Fitting a nanobody to a charged and greasy patch of a B5 domain

A surface that mixes charged and oily side chains sets a binder two chemical problems. Hydrophobic groups need a close-fitting cover, while charged groups pay to shed their water and need a suitable partner in return. The B5 domain of the phenylalanine–tRNA ligase beta subunit from Mycoplasmoides gallisepticum offers such a surface, and the binder here is a nanobody. Every structure and binding change below is a computer prediction, not a laboratory observation.

The target sequence: EYHQQVKVNYDKIRSLLGSMNYLPDAMIQKSLTDLGFLVEDDLVYVPSYRNDIYNWQDLVEELLKILNINLFQP

The starting nanobody: QVQLQESGGGLVEAGGSLRLSCLGSGLISDLLATGWFRQAPGKEREFVASITSRGRYINYADSVKGRFTISRDNAKNTVYLQMSSLKPEDTAVYYCAGIDGFARKVWGQGTQVTVSS

Numbering runs sequentially along each chain, with no antibody scheme. In the starting model, the binder's CDR2 loop faces the target's acidic D52, D58, E61 and E62. Binder A33, F37, F47, S50 and I99 surround target F72, in a loop, while CDR3 passes the helix bearing target K12 and L16. Every substitution is in the binder, and each variant is built on and compared with the incumbent, the best design so far.

Up, down or flat: how do T52S and G101R affect predicted binding? Down, sharply, and the model can no longer place the binder reliably. In CDR2, T52 hydrogen-bonds to target E61 and rests against it; serine keeps the hydroxyl but loses a methyl. In CDR3, G101 only grazes target K12 and L16, and arginine might bring repulsion from the lysine. Either substitution could be responsible.

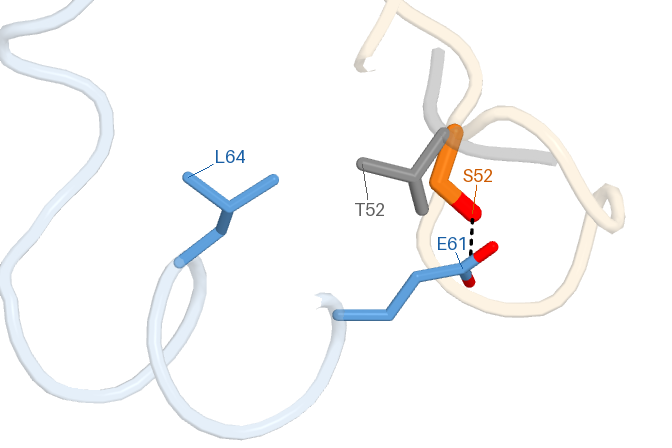
T52S near target E61 and L64, with the old side chain gray, the new one orange and target residues blue. Dashes in these pictures mark polar contacts in a single prediction; a bond that most other predictions lack is treated as absent in the text.

Do D100R and F102L weaken or strengthen the modelled association? They weaken it greatly, leaving no dependable pose. Both CDR3 residues are peripheral, with D100 brushing target L16 and F102 brushing K12 and L16. Such light contacts explain little, though reversing a charge near this lysine-bearing helix may be unwelcome.

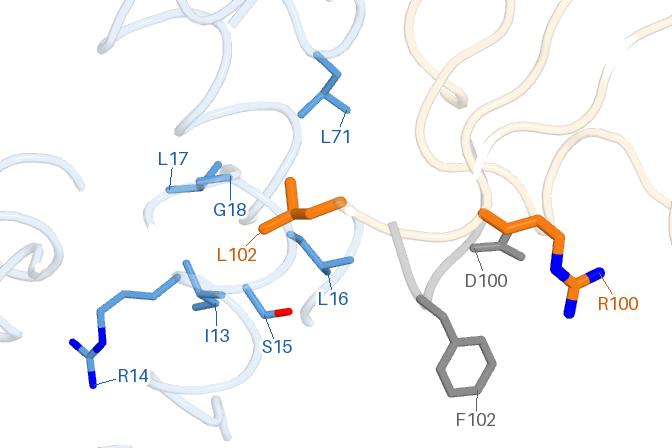
F102L and D100R laid onto the earlier design's pose, near target S15, L16 and L17.

If we make A33L, G35L and S53P, do we lose predicted affinity? Yes, it falls steeply, and the placement becomes uncertain. In CDR1, A33 lies against target F72 and G35 just reaches it, so leucines may crowd the ring. In CDR2, S53 makes a backbone hydrogen bond with target E61, which proline could disturb by restricting the loop and removing an amide hydrogen.

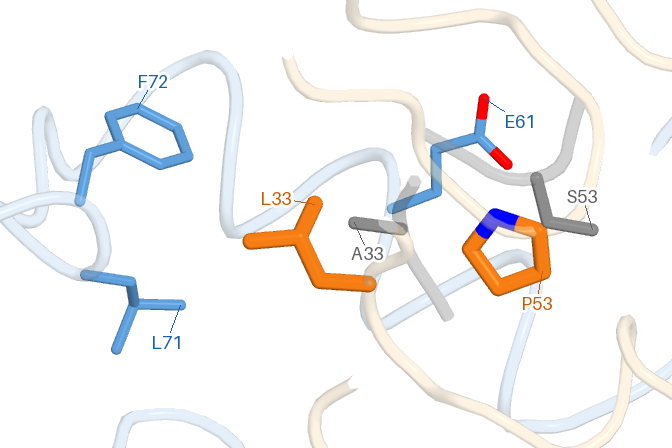
A33L and S53P with target E61, L71 and F72.

How does predicted binding shift, if at all, with S53R, R54E and A97S? It shifts far downward, with no trustworthy complex. Binder R54 in CDR2 forms a salt bridge with target D58, so glutamate would set acid against acid. That is a plausible cost, but it cannot be separated from changing S53, beside target E61, or A97, a CDR3 residue at the edge of target F72.

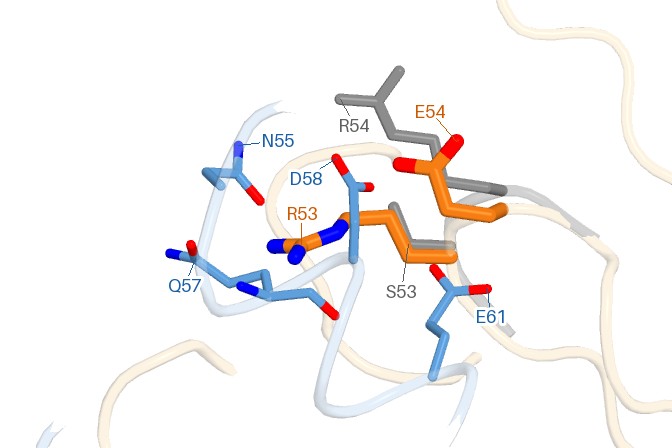
R54E and S53R laid onto the earlier design's pose, near target N55, Q57, D58 and E61.

Is computed binding up, down or flat with S53D and I99L? Well down, and the pose is unresolved. Aspartate puts a negative charge where S53 bonds to target E61, inviting repulsion. In CDR3, I99 sits against target L71 and F72; leucine is equally greasy but branches differently and may fit less well.

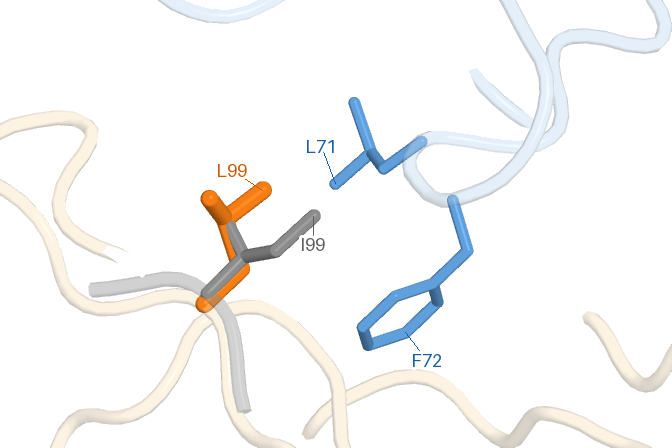
I99L laid onto the earlier design's pose, beside target L71 and F72.

Do N59R and A103G weaken or strengthen the predicted association? They weaken it, plainly but not drastically. At the end of CDR2, R59 keeps the asparagine's contact with target N70 and adds a hydrogen bond to target N68, while binder K105 newly engages target F72. In CDR3, however, G103 retains only a trace of the alanine's contact with target L16. Lost hydrophobic cover or a floppier loop may outweigh the additions.

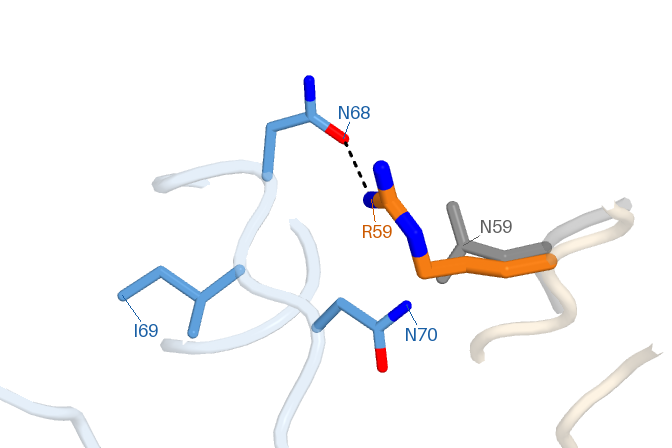
N59R beside target N68, I69 and N70.

If we make Y57E, I99L and F102H, does predicted affinity suffer? Yes, badly, and the model cannot settle on a pose. Binder Y57 in CDR2 spreads across target L64, K65 and N68 and hydrogen-bonds to N68. Glutamate might pair with K65 but cannot supply that broad surface. The changes at I99, against target L71 and F72, and F102, near target K12, prevent assigning the loss.

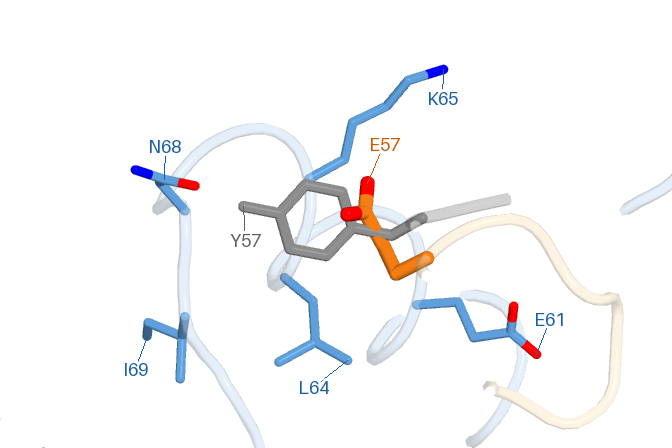
Y57E with target L64, K65 and N68.

Which way does modelled binding move with A33Y, F102W and K105Q? A long way down, with the binder's position in doubt. Tyrosine may be too large for the spot where A33 meets target F72. The CDR3 substitutions alter only glancing contacts, F102 with target K12 and L16, and K105 with target F72.

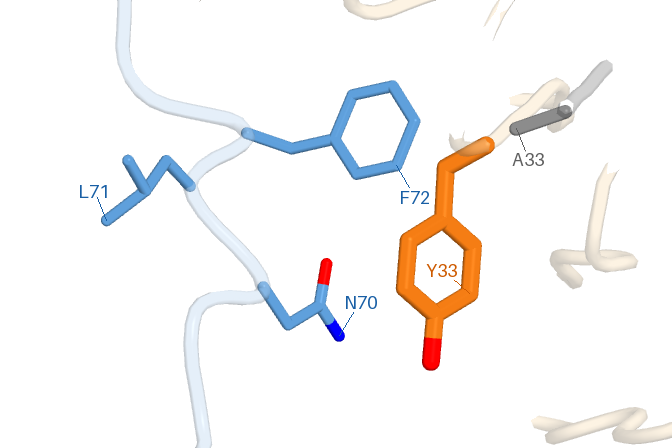
A33Y near target N70, L71 and F72.

Up, down or flat: what is predicted for T52S, R54K and A103I? Down heavily, without a credible pose. These look conservative, yet T52 loses its methyl beside target E61, R54 trades the guanidinium facing target D58 for an amine, and A103 grows against target L16. T52S has now appeared in two poor variants, which raises suspicion without isolating it.

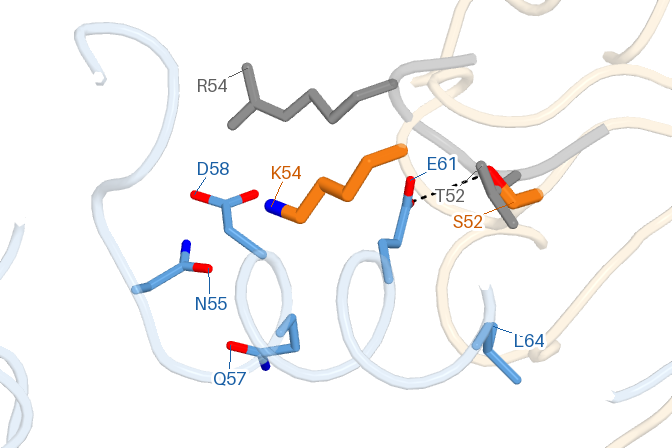
R54K and T52S with target Q57, D58 and E61.

Do A33L and R56A weaken or strengthen the computed association? They weaken it severely, and no clear docking emerges. Although near the like-charged target R50, binder R56 in CDR2 forms salt bridges with target D52, D58, E61 and E62. Alanine can make none of them, a likely cost on top of any crowding of target F72 by L33.

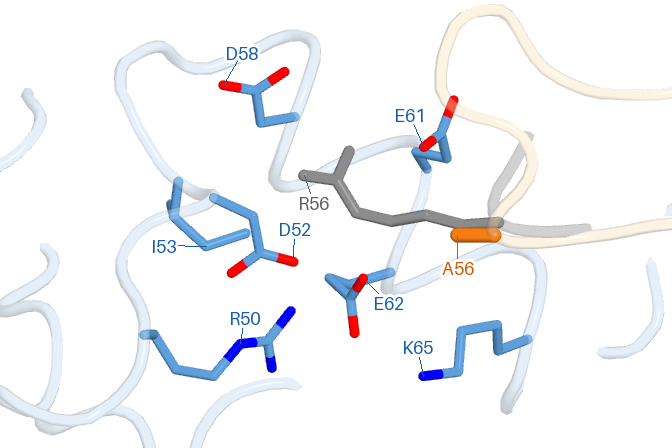
R56A among target R50, D52, D58, E61 and E62.

If we make R54G and G101D, do we lose predicted affinity? No, we gain it, and this variant becomes the incumbent. G54 gives up the salt bridge with target D58 but keeps the backbone hydrogen bond to target E61. Where G101 hardly reached the target, D101 lies against W56, hydrogen-bonds to Q57 and makes a backbone hydrogen bond with K12. That foothold may drive the gain, or glycine may ease the CDR2 turn. Either way, the R54 salt bridge is dispensable in this combination.

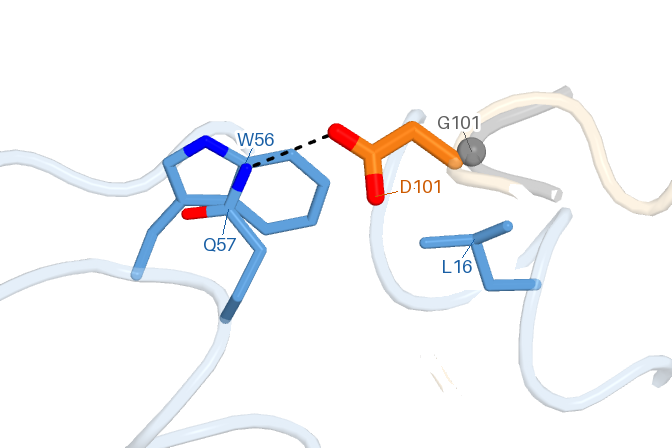
G101D with target L16, W56 and Q57.

How does predicted binding shift with A33L and D101R? Steeply downward, and the pose becomes unreliable. Arginine replaces the short acid fitted against target K12, W56 and Q57 with a long cation, while leucine again adds bulk beside target F72. Both are plausible liabilities.

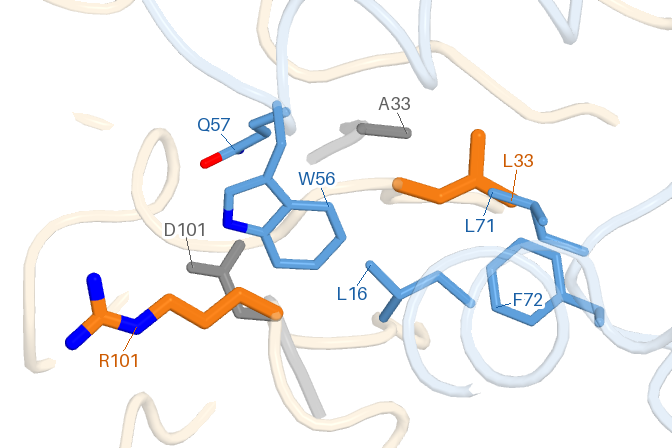
D101R and A33L with target W56, Q57, L71 and F72.

Do S53N, G55F and Y57S send modelled binding up, down or nowhere? Far down, with no convincing placement. All are in CDR2. Asparagine alters a hydrogen-bonding partner of target E61, phenylalanine adds a ring where G55 skims that same glutamate, and serine removes the tyrosine's cover over target L64, K65 and N68. The loop may lose both its shape and its contact area.

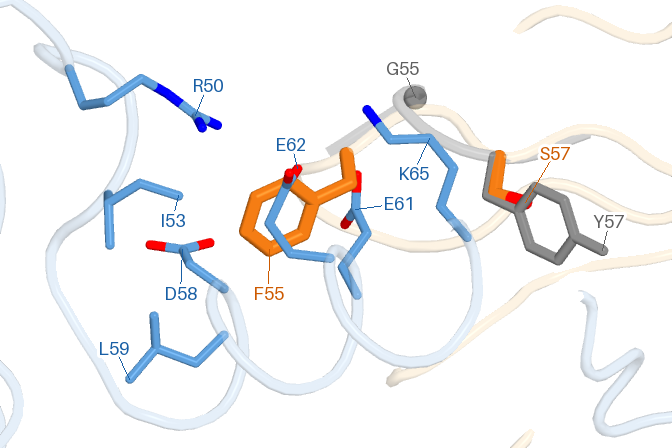
Y57S and G55F laid onto the earlier design's pose, near target D58, E61, E62 and K65.

Do L32R and R56N weaken or strengthen the predicted association? They weaken it greatly, leaving the complex ill-defined. In CDR1, L32 nestles against target L16 and Q57, where arginine would push charge onto a partly oily surface. Asparagine is too short and too neutral to reproduce R56's salt bridges with the target's acids. Both replacements of R56 accompany large losses, though neither is tested alone.

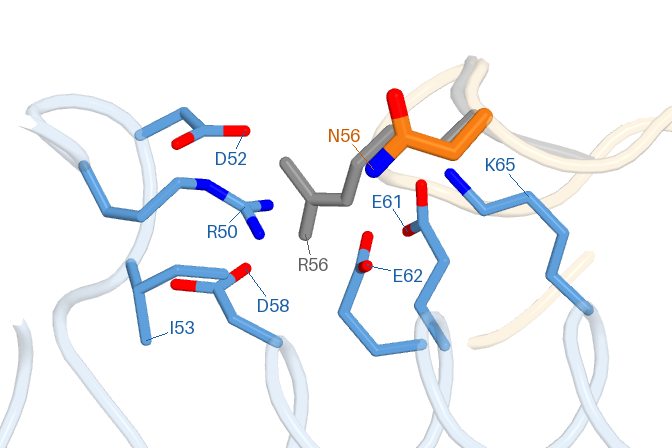
R56N laid onto the earlier design's pose, among target D52, D58, E61 and E62.

If we make S53R alone, do we lose predicted affinity? No, it rises, and we have a new incumbent. The serine's hydrogen bond to target E61 gives way to arginine lying along target Q57. Binder R56 also adjusts, losing its salt bridge with target D58 and moving a hydrogen bond from the backbone of target D52 to that of D58. The contacts do not clearly explain the gain, but restoring positive charge near the acids after R54G may help. The earlier loss with S53R therefore probably reflects its companion substitutions or its different background.

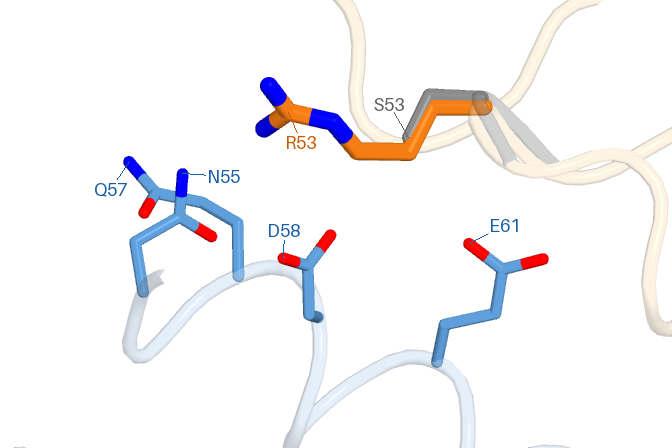
S53R with target N55, Q57, D58 and E61.

How does predicted binding shift, if at all, with R104N? It stays about the same, and the incumbent stands. Neither arginine nor asparagine at this CDR3 position makes a lasting contact with the target, which probably explains the indifference.

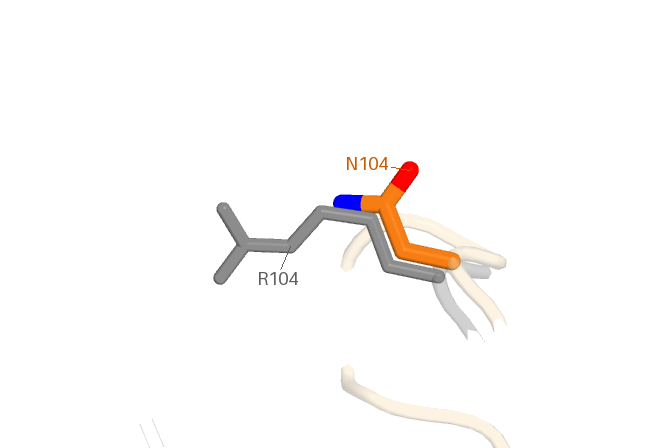
R104N, with no target residue close enough to draw.

Up, down or flat: how do A33T, F102D and R104N affect predicted binding? Up, and all three enter the incumbent. T33 keeps the alanine's contact with target F72 and also reaches L71. D102 turns a glancing aromatic contact into a salt bridge with target K12. Elsewhere, binder R53 gains a salt bridge with target D58, and binder A97 closes against target F72. Since R104N does little alone, the other two probably supply the gain, in unknown shares. Threonine may fill a space too tight for leucine or tyrosine, while aspartate offers K12 a charge that leucine, histidine and tryptophan cannot.

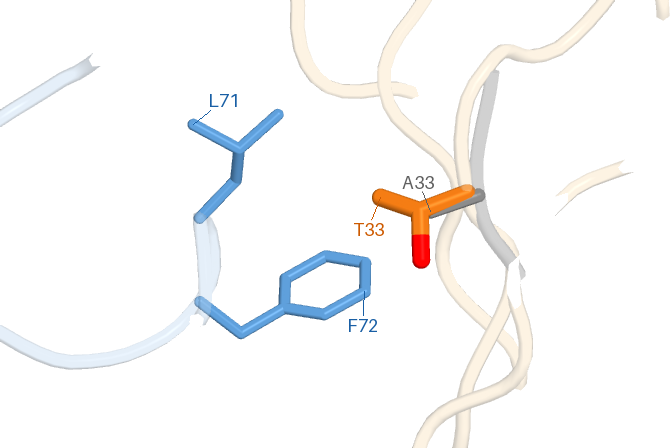
A33T beside target L71 and F72.

Does D101R on its own weaken or strengthen the modelled association? It weakens it drastically, the pose is lost, and the incumbent stays. Here the cause is isolated: arginine cannot stand in for the aspartate that engages target K12, W56 and Q57, presumably because of its length, its charge or both. It may also account for the earlier losses in variants carrying R101.

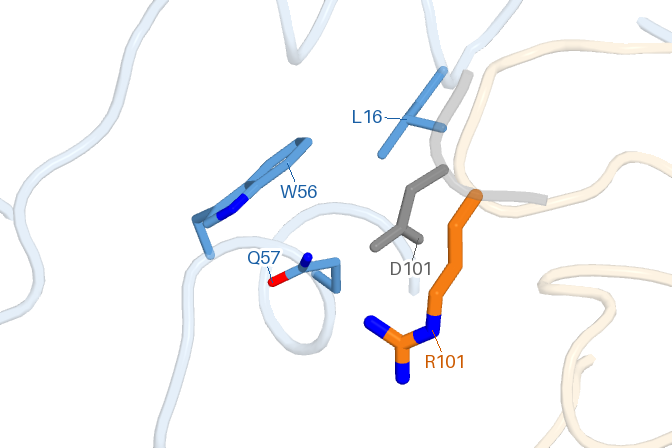
D101R with target L16, W56 and Q57.

The best design overall carries A33T, S53R, R54G, G101D, F102D and R104N. It is predicted to bind far better than the starting nanobody, with a confidently modelled interface.

Its sequence: QVQLQESGGGLVEAGGSLRLSCLGSGLISDLLTTGWFRQAPGKEREFVASITRGGRYINYADSVKGRFTISRDNAKNTVYLQMSSLKPEDTAVYYCAGIDDDANKVWGQGTQVTVSS

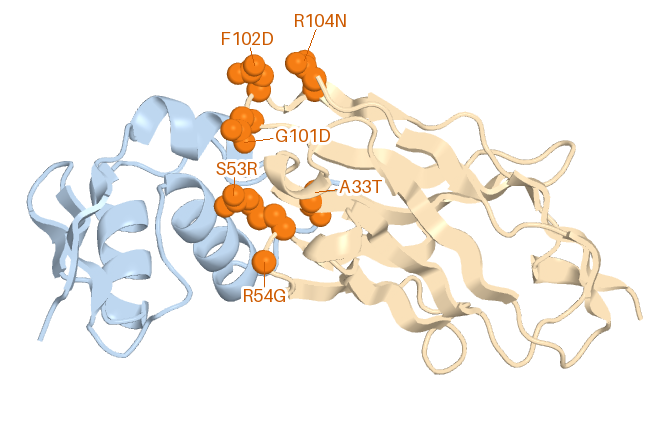
The whole final complex, with the target pale blue, the binder pale orange and side chains that differ from the start as orange spheres.

The predictions favor a binder that matches charge locally. The target's acidic patch suits arginine at binder positions 53 and 56, with T52 and the backbone of G54 and G55 holding target E61. Around target K12, W56 and Q57, the preference is for short acids at binder positions 101 and 102.

Between these charges, the predictions favor close packing. Binder T33, F37, F47, S50, A97 and I99 enclose target F72, Y57 covers target L64, K65 and N68, and L32 meets target L16. Binder position 104 appears to matter little. The clearest thing to avoid is arginine at 101. Bulky residues at 33, acids in CDR2, and trimming T52, R56 or Y57 also look unfavorable, though that evidence comes only from variants with several substitutions.